# Refining a minibinder against a staphylococcal HIRAN domain-containing protein

The target is a HIRAN domain-containing protein from Staphylococcus, possibly represented by a single domain.

Target sequence: MNENRYFIYDGDIAGFHYRSKEIRRLAKSIYKEKVENDDPLVSETFKEEAEYGIYFKDIKVIHNPKNKYDANAIEIYSGDVFIGYVPKLLNKKVLKEMRENNDKVIHFEACYVKEDEDDEFFDDYNEPERVNLVVYYDY

Starting binder sequence: MSIRRKIRKLRRLFSEIVRDLSPSPEEEGPPKFDEKKKKRYRELAEELLKEVTSEEERKEVEESPERLREFVEAYREEKEEEEQ

Predicted structure:
């Protein structure tokens, strides 16, 4: 783990609900690939980790100035699958960091999460299915 | 409830507040400003600070309210600019 990591954002991806079926399908595909691994140490370890979330691969981040809703939109893909946006209020800060940090590498990670249905703490404020987005840079 | 579970709930509540204040581009309607969620978030953070025993957990819980304050400030500044 890098010791000089600065987090810009750690929270829900924006727009999950509009494409949740495709995201869930992708997450299930990743899960199946890992649990069907020939090495049982890999498959069993992954099953335990997946209870906390399933990390998407091949994250691509695209600033789309032609987005009809938001000229500052930052779109996030896993491979060819569109999984959501950076939250709108962070767009200007994230775009600035993407343009100006040639000496710093900005990272985007995304993780599909499904919480237990028995979690009564967040009745009206909690959605059990989501994508967690982490935006950070190493220093 | 365990400290680890409370920290996870703090993170989820933070994310819900951010989502309420920063809807996706496809969503129509005004952002929602839910003072109950903000109060709940602050109460949980204060409770956790009394309970955490590791420096890593303490740092995470101490920094979380500052991050939320910065995000709410960005929201208010953006609204003031739109009204001009």
């Amino acid at each position: 783990m890098n010791e000089n990591r600065y987090f810009i954002y750690d929270g829900d991806i924006a727009g999950f609900h509009y494409r949740s079926k495709e995201i869930r399908r992708l997450a299930k595909s990743i899960y199946k690939e890992k649990v069907e691994n020939d090495d049982p140490l890999v498959s069993e370890t992954f099953k335990e980790e997946a209870e906390y979330g399933i990390y998407f691969k091949d994250i691509k981040v695209i600033h789309n100035p032609k987005n009809k809703y938001d000229a500052n939109a930052i779109e996030i893909y896993s491979g060819d699958v569109f999984i959501g946006y950076v939250p709108k209020l962070l767009n200007k800060k994230v775009l600035k960091e993407m343009r100006e940090n040639n000496d710093k590498v900005i990272h985007f990670e995304a993780c599909y999460v499904k919480e237990d249905e028995d979690d009564e703490f967040f009745d009206d404020y909690n959605e059990p299915e989501r994508v967690n987005l982490v935006v950070y840079y190493d220093y | 409830m365990s400290i680890r579970r409370k920290i996870r709930k703090l993170r989820r509540l933070f994310s819900e507040i951010v989502r309420d204040l920063s809807p996706s581009p496809e969503e129509e309607g005004p952002p929602k400003f839910d003072e109950k969620k903000k109060k709940r978030y602050r109460e949980l953070a204060e409770e956790l600070l009394k309970e955490v025993t590791s420096e890593e957990e303490r740092k995470e819980v101490e920094e979380s309210p500052e991050r939320l304050r910065e995000f709410v400030e960005a929201y208010r500044e953006e609204k003031e600019e739109e009204e001009q």

All structures here are computed, so every effect on binding is a prediction rather than a measurement.

## Round 1: asparagine in place of Ser24, tryptophan in place of Pro25

In the binder's loop, Ser24 touches target Ala14, and Pro25 rests against target Tyr69, Asp70 and Tyr85. The variant comes out behind in the prediction, leaving the start as the running best. It cannot be docked reliably; tryptophan may be too bulky here, although either change could be responsible.

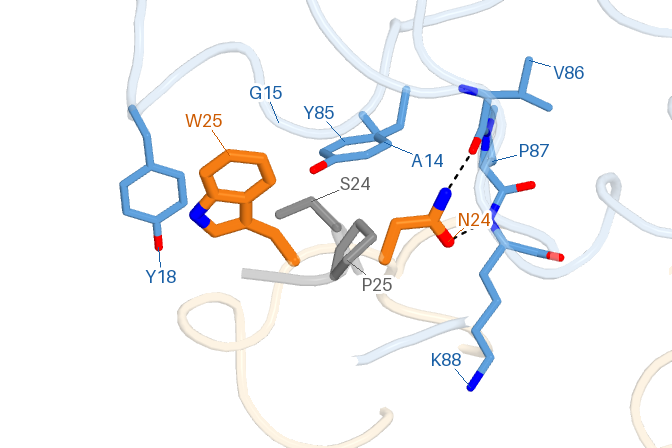
Asn24 and Trp25 (orange) replace serine and proline (gray) near target Ala14, Tyr18 and Tyr85 (blue). In every panel, a dashed line is a polar contact in that particular model; the text follows the consensus of the predictions, so the two can differ.

## Round 2: asparagine in place of Ser15, arginine in place of Lys37, histidine in place of Lys38

Ser15, in the binder's first helix, touches target Gly11 and Asp12 and hydrogen-bonds to the latter's backbone. In its second helix, Lys37 meets target Tyr125, while Lys38 has no lasting partner.

Far superior by the score, this becomes the running best. Asn15 keeps serine's contacts and adds a hydrogen bond to the Asp12 side chain. Neither Arg37 nor His38 engages the target, but the binder shifts, bringing its Phe71 against target Pro87. Asparagine's longer reach plausibly helps, though its contribution is not isolated.

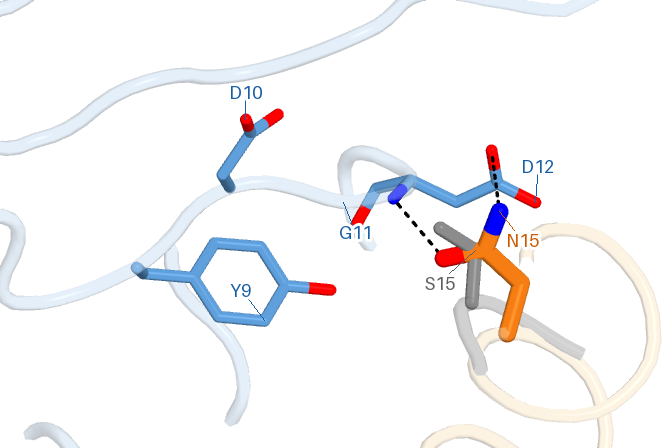
Asparagine in place of Ser15, beside target Gly11 and Asp12.

## Round 3: isoleucine in place of Lys9, threonine in place of Pro25

Binder Lys9, in the first helix, now lacks a stable contact; Pro25 still lies against target Tyr69, Asp70 and Tyr85. The pair is predicted to be damaging and is dropped. Ile9 reaches target Phe122 and Tyr125, and Thr25 hydrogen-bonds to target Tyr18. However, binder Glu26 loses target Tyr18, Arg19 and Tyr69, suggesting that the new contacts cost more valuable ones.

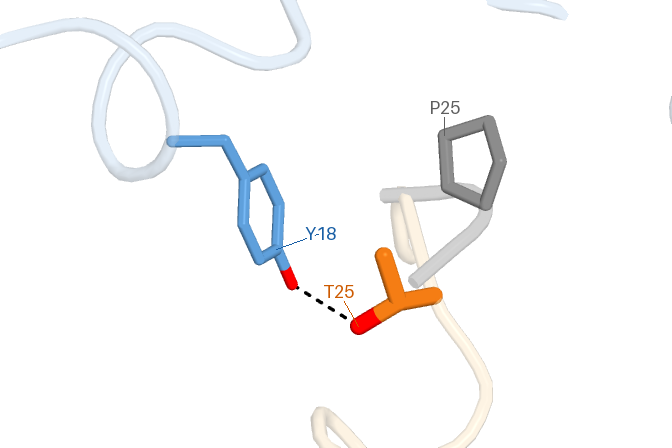
Threonine in place of Pro25 near target Tyr18, with the old binder overlaid on the new pose.

## Round 4: leucine in place of Arg58, tyrosine in place of Glu78

In the binder's third helix, Arg58 has no steady target partner and Glu78 touches target Leu89. By the model, this variant is much less likely to bind. Tyr78 still meets Leu89, but the binder moves: its Ser22 and Phe71 leave that leucine, and Ser22 loses its hydrogen bond to the target's Lys88 backbone. The added ring may crowd this patch.

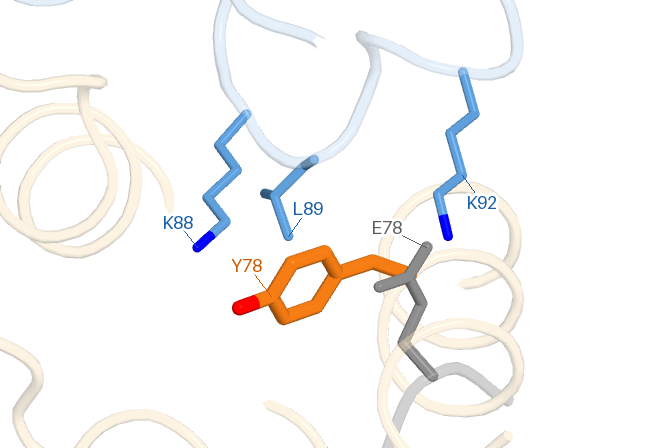
Tyrosine in place of Glu78, near target Lys88, Leu89 and Lys92.

## Round 5: glycine in place of Phe14, leucine in place of Glu16, phenylalanine in place of Ser24

On the binder's first helix, Phe14 contacts target Tyr9 and Glu16 is unengaged; loop residue Ser24 touches target Ala14. The result falls far behind in the prediction, with no dependable placement. Glycine removes an aromatic contact and tends to destabilize helices, which could explain the loss, as could extra bulk in the loop.

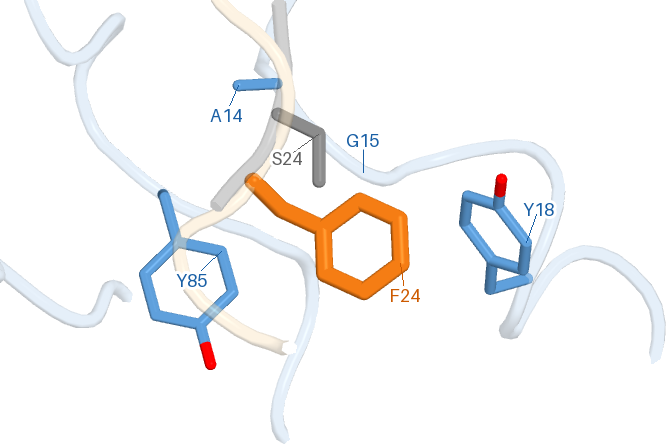
Phenylalanine in place of Ser24, near target Ala14, Gly15 and Tyr18.

## Round 6: glutamate in place of Arg19, tryptophan in place of Glu26, valine in place of Phe71

The binder's first-helix Arg19 grazes target His17. Its loop residue Glu26 lies against target Tyr18, Tyr69 and Tyr85 and forms a salt bridge with the target's own Arg19. Its third-helix Phe71 covers target Tyr9, Pro87, Leu89 and Leu90.

The combination is far inferior by the score. Glu19 finds no partner, Trp26 keeps the tyrosines and adds target Gly15 but forfeits the salt bridge, and Val71 retains only Leu89. Lost charge pairing and thinner hydrophobic packing probably both matter.

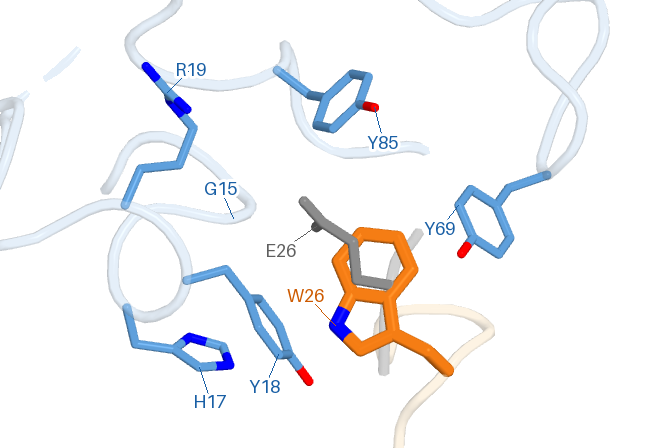
Tryptophan in place of Glu26, among target Tyr18, Arg19, Tyr69 and Tyr85.

## Round 7: isoleucine in place of Val18, aspartate in place of Glu26

Binder Val18, in the first helix, touches target Pro87, while Glu26 spans the target's tyrosine cluster and Arg19. This pair comes out behind the running best in the prediction. Ile18 adds target Tyr9; Asp26 preserves the salt bridge but loses target Tyr85. Glutamate's length may therefore matter alongside its charge, though isoleucine could share the blame.

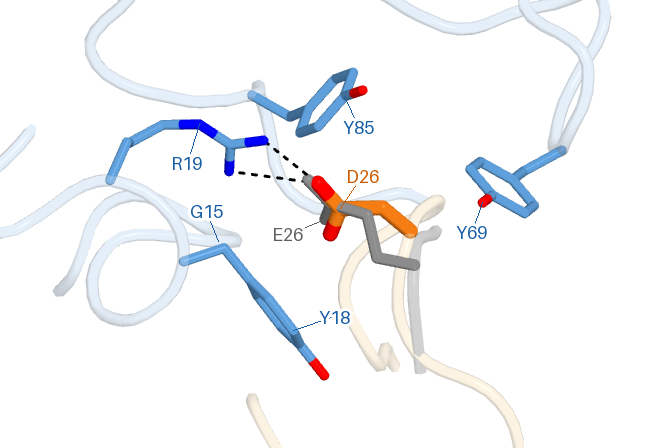
Aspartate in place of Glu26, with target Tyr18, Arg19, Tyr69 and Tyr85.

## Round 8: glutamate in place of Phe14, lysine in place of Pro25, tyrosine in place of Phe71

Binder Phe14 meets target Tyr9, Pro25 meets target Tyr69, Asp70 and Tyr85, and Phe71 covers the hydrophobic patch around target Leu89. Together the changes are predicted to be very damaging. No trustworthy complex emerges, perhaps because charged or polar groups now face largely nonpolar surfaces.

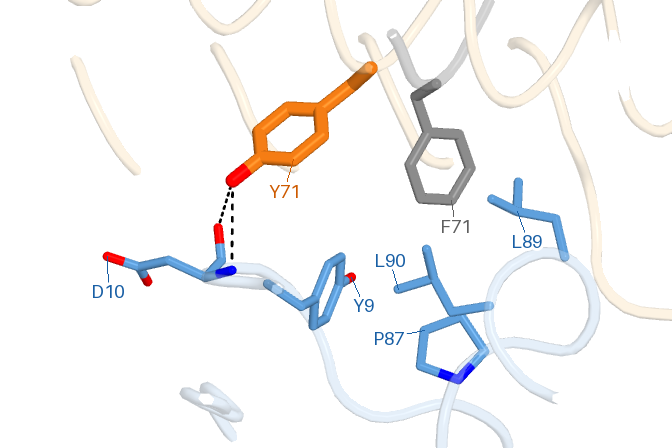
Tyrosine in place of Phe71, near target Tyr9, Pro87, Leu89 and Leu90.

## Round 9: alanine in place of Asn15, methionine in place of Pro23

Binder Asn15 hydrogen-bonds to target Asp12, whereas loop residue Pro23 has no persistent contact. Binding becomes far less likely, by the model. In a shifted arrangement, Met23 touches target Lys88 and bonds with it backbone to backbone, while Ala15 meets target Tyr125. Alanine's side chain cannot hydrogen-bond, a likely cost, and removing proline may loosen the loop.

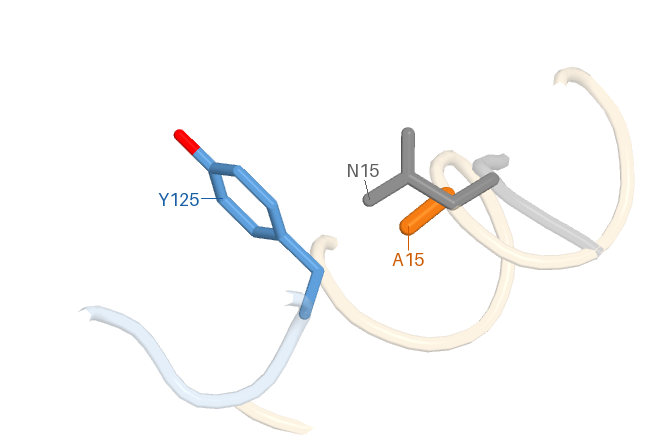
Alanine in place of Asn15 near target Tyr125, with the old binder overlaid on the new pose.

## Round 10: tyrosine in place of Arg19, proline in place of Ser24

In the running best, still that of round 2, Arg19 only brushes target His17 and Ser24 touches target Ala14. These changes are predicted to be advantageous, and both carry forward. Tyr19 settles against His17, Pro24 contacts target Ala14, Gly15 and Tyr18, and binder Glu27 exchanges packing against Tyr18 for a hydrogen bond. Proline may stiffen the loop in a useful shape, while tyrosine offers the histidine a flat surface.

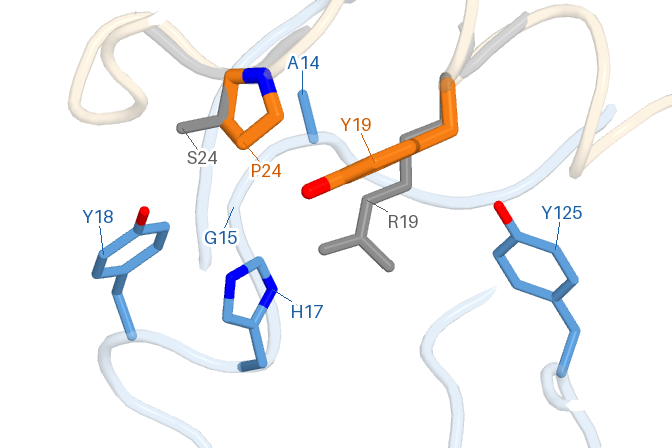
Proline in place of Ser24 and tyrosine in place of Arg19, near target Ala14, Gly15, His17 and Tyr18.

## Round 11: glutamine in place of Arg11, isoleucine in place of Phe71

Binder Arg11, in the first helix, holds no steady contact, while Phe71 sits on target Pro87, Leu89 and Leu90. The variant is far inferior by the score, and its position on the target is uncertain. Isoleucine is hydrophobic too, so the patch may need phenylalanine's shape, though the glutamine could also contribute.

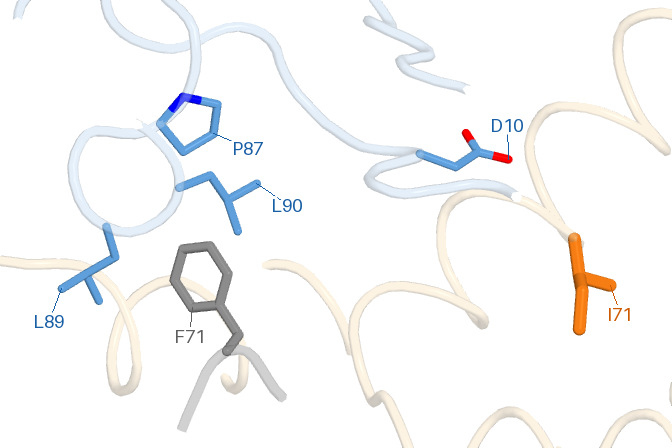
Isoleucine in place of Phe71, overlaid on the earlier pose near target Pro87, Leu89 and Leu90.

## Round 12: phenylalanine in place of Glu16, leucine in place of Tyr19, valine in place of Glu26

Binder Glu16 lies near the like-charged target Asp123, Tyr19 touches target His17, and Glu26 pairs with target Arg19 amid the tyrosines. The prediction puts this trio far behind, without a settled binding arrangement. Any relief from repulsion seems outweighed, possibly because valine lacks the charge and reach of Glu26.

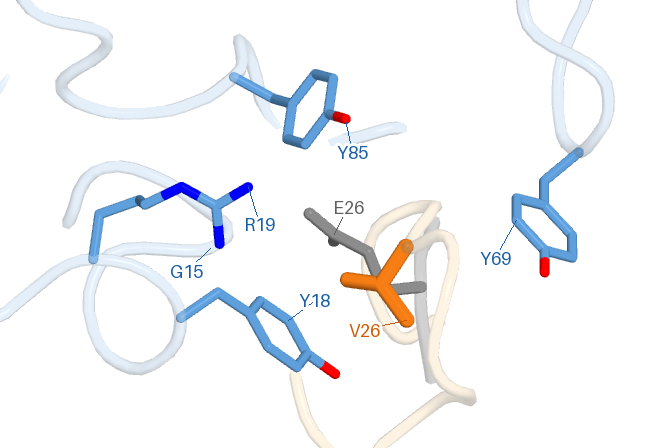
Valine in place of Glu26, near target Tyr18, Arg19, Tyr69 and Tyr85.

## Round 13: isoleucine in place of Pro25, arginine in place of Glu66

Binder Pro25 contacts target Tyr69, Asp70 and Tyr85; Glu66, in the third helix, has no regular partner. The pair comes out ahead in the prediction and becomes the running best.

Ile25 keeps the tyrosines and trades Asp70 for target Lys88. Arg66 lies against target Tyr6, hydrogen-bonding to it and to the neighboring Phe7 backbone. Binder Arg67 and Glu70 also gain contacts along this target strand, although Pro24 loses target Ala14 and Tyr18. Arginine's long, hydrogen-donating side chain plausibly extends the interface while isoleucine preserves nonpolar packing, but their effects cannot be separated.

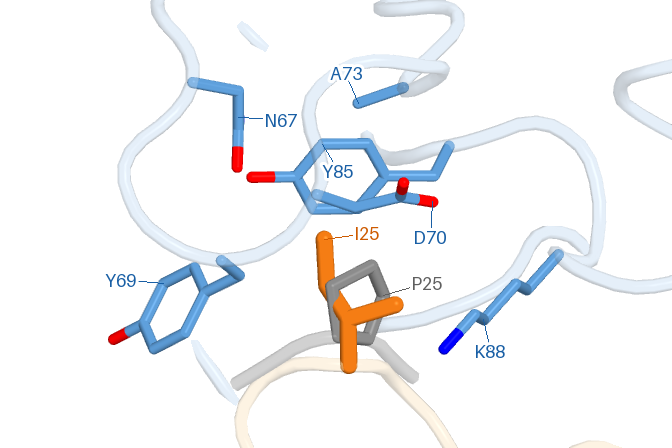
Isoleucine in place of Pro25, beside target Tyr69, Tyr85 and Lys88.

## Round 14: asparagine in place of Pro24, histidine in place of Phe71

Binder Pro24 now touches target Gly15, and Phe71 remains on target Pro87, Leu89 and Leu90. The model finds this variant much less likely to bind and cannot place it with confidence. A more flexible loop and a polar ring facing leucines are both plausible causes.

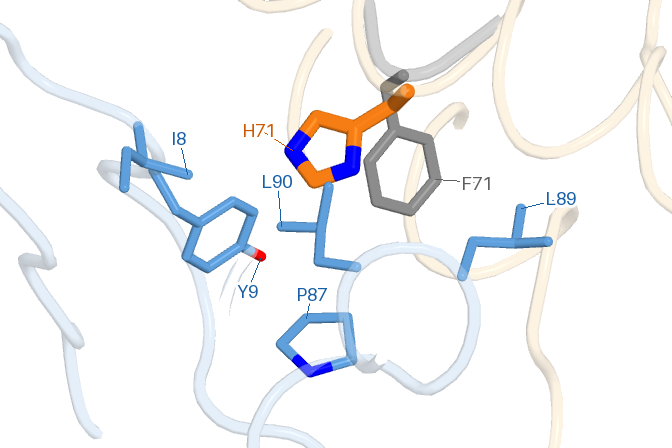
Histidine in place of Phe71, overlaid on the earlier pose near target Pro87, Leu89 and Leu90.

## Round 15: glutamine in place of Arg5, asparagine in place of Arg8, glutamine in place of Glu81

In the binder's first helix, Arg5 forms a salt bridge with target Asp119, and Arg8 skims target Asp116 and Asp119. Third-helix Glu81 pairs with target Lys92. The changes are predicted to be tolerated, with no clear gain, so the running best stands. Both salt bridges disappear, while binder Met1 gains contact with target Phe121. These charge pairs may contribute little because water competes for them.

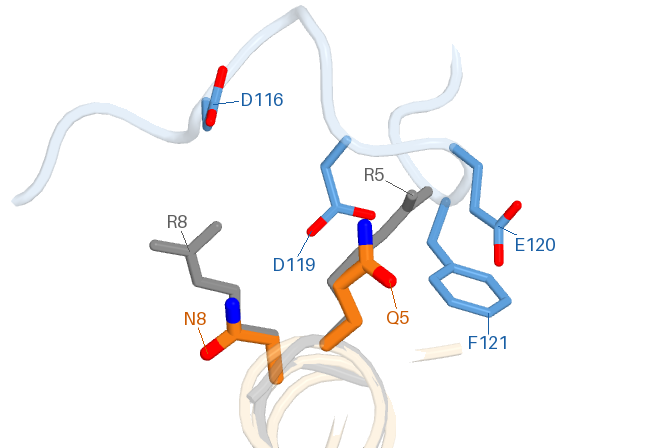
Glutamine in place of Arg5 and asparagine in place of Arg8, near target Asp116, Asp119 and Phe121.

## Round 16: histidine in place of Arg11, lysine in place of Phe71

Binder Arg11 now forms a salt bridge with target Asp10, close to the like-charged target Arg130; Phe71 covers the target's leucine patch. By the score, the result is greatly inferior. The binder adopts a different pose in which neither new residue holds a contact. Burying lysine's charge among leucines would probably be costly, and the lost salt bridge may add to that.

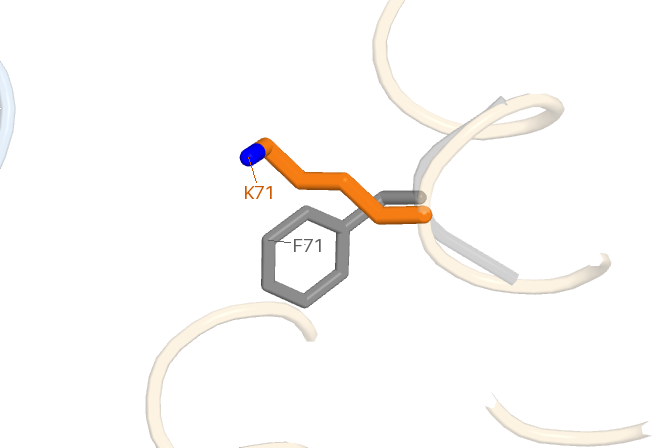
Lysine in place of Phe71, with the old binder overlaid on the new pose and no target residue near enough to draw.

## Round 17: threonine in place of Arg67, tyrosine in place of Phe71

On the binder's third helix, Arg67 leans on target Phe7 and Tyr9, and Phe71 on target Pro87, Leu89 and Leu90. This pair is predicted to be severely damaging. The binder shifts: Thr67 is unengaged, Tyr71 keeps only Leu89, and Glu26 loses its salt bridge to target Arg19. Even an added hydroxyl may disturb the patch, and threonine may be too short to reach the strand.

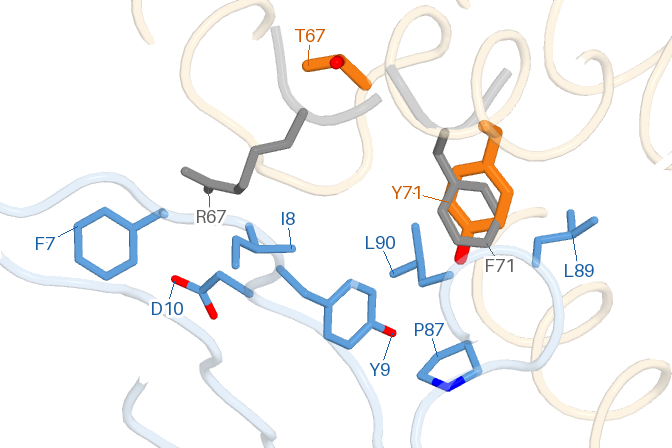
Tyrosine in place of Phe71 and threonine in place of Arg67, near target Phe7, Tyr9 and Leu89.

## Round 18: methionine in place of Val18, isoleucine in place of Arg66

Binder Val18 now touches target Tyr9, while Arg66 bonds to target Tyr6 and Phe7. The variant lands far behind in the prediction, with no reliable docking. Isoleucine cannot supply arginine's hydrogen bonds and methionine may overfill valine's space, but neither explanation can be checked against contacts.

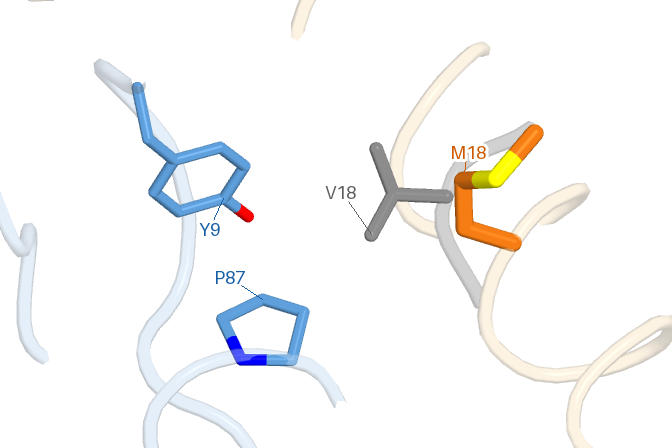
Methionine in place of Val18, overlaid on the earlier pose near target Tyr9 and Pro87.

## The final design

The overall best comes from round 13 and is far superior to the start by the score. It carries Asn15, Arg37 and His38 from round 2, Tyr19 and Pro24 from round 10, and finally Ile25 and Arg66. Its interface is predicted with confidence.

Final binder sequence: MSIRRKIRKLRRLFNEIVYDLSPPIEEEGPPKFDEKRHKRYRELAEELLKEVTSEEERKEVEESPRRLREFVEAYREEKEEEEQ

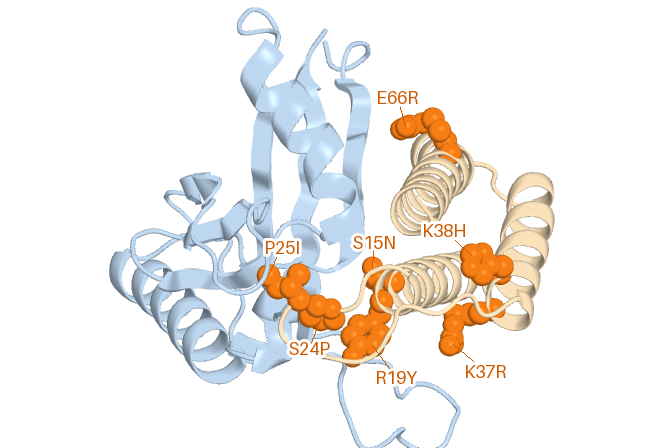
The final complex, with the target pale blue, the binder pale orange and the changed side chains as orange spheres.

## What this target wants from a binder

Because changes always come in groups, preferences at single positions are inferences. Most consistently, the predictions favor phenylalanine at binder position 71, against target Pro87, Leu89 and Leu90. Every variant with valine, isoleucine, histidine, lysine or tyrosine there falls far behind.

Along the target's strand from Tyr6 to Asp12, they favor hydrogen-bonding side chains with enough reach, namely binder Asn15 and Arg66, while Phe14, Val18 and Arg67 pack around target Tyr9. In the binder's loop, they favor Ser22 bonded to the target backbone, compact proline at 24, moderately sized nonpolar isoleucine at 25, and glutamate at 26, which reaches both target Arg19 and Tyr85.

The salt bridges from binder positions 5 and 81 appear dispensable. The predictions disfavor giving up the ring at 14, placing large aromatics at 24 or 25, shortening or neutralizing Glu26, and gaining a new contact at the expense of these central ones.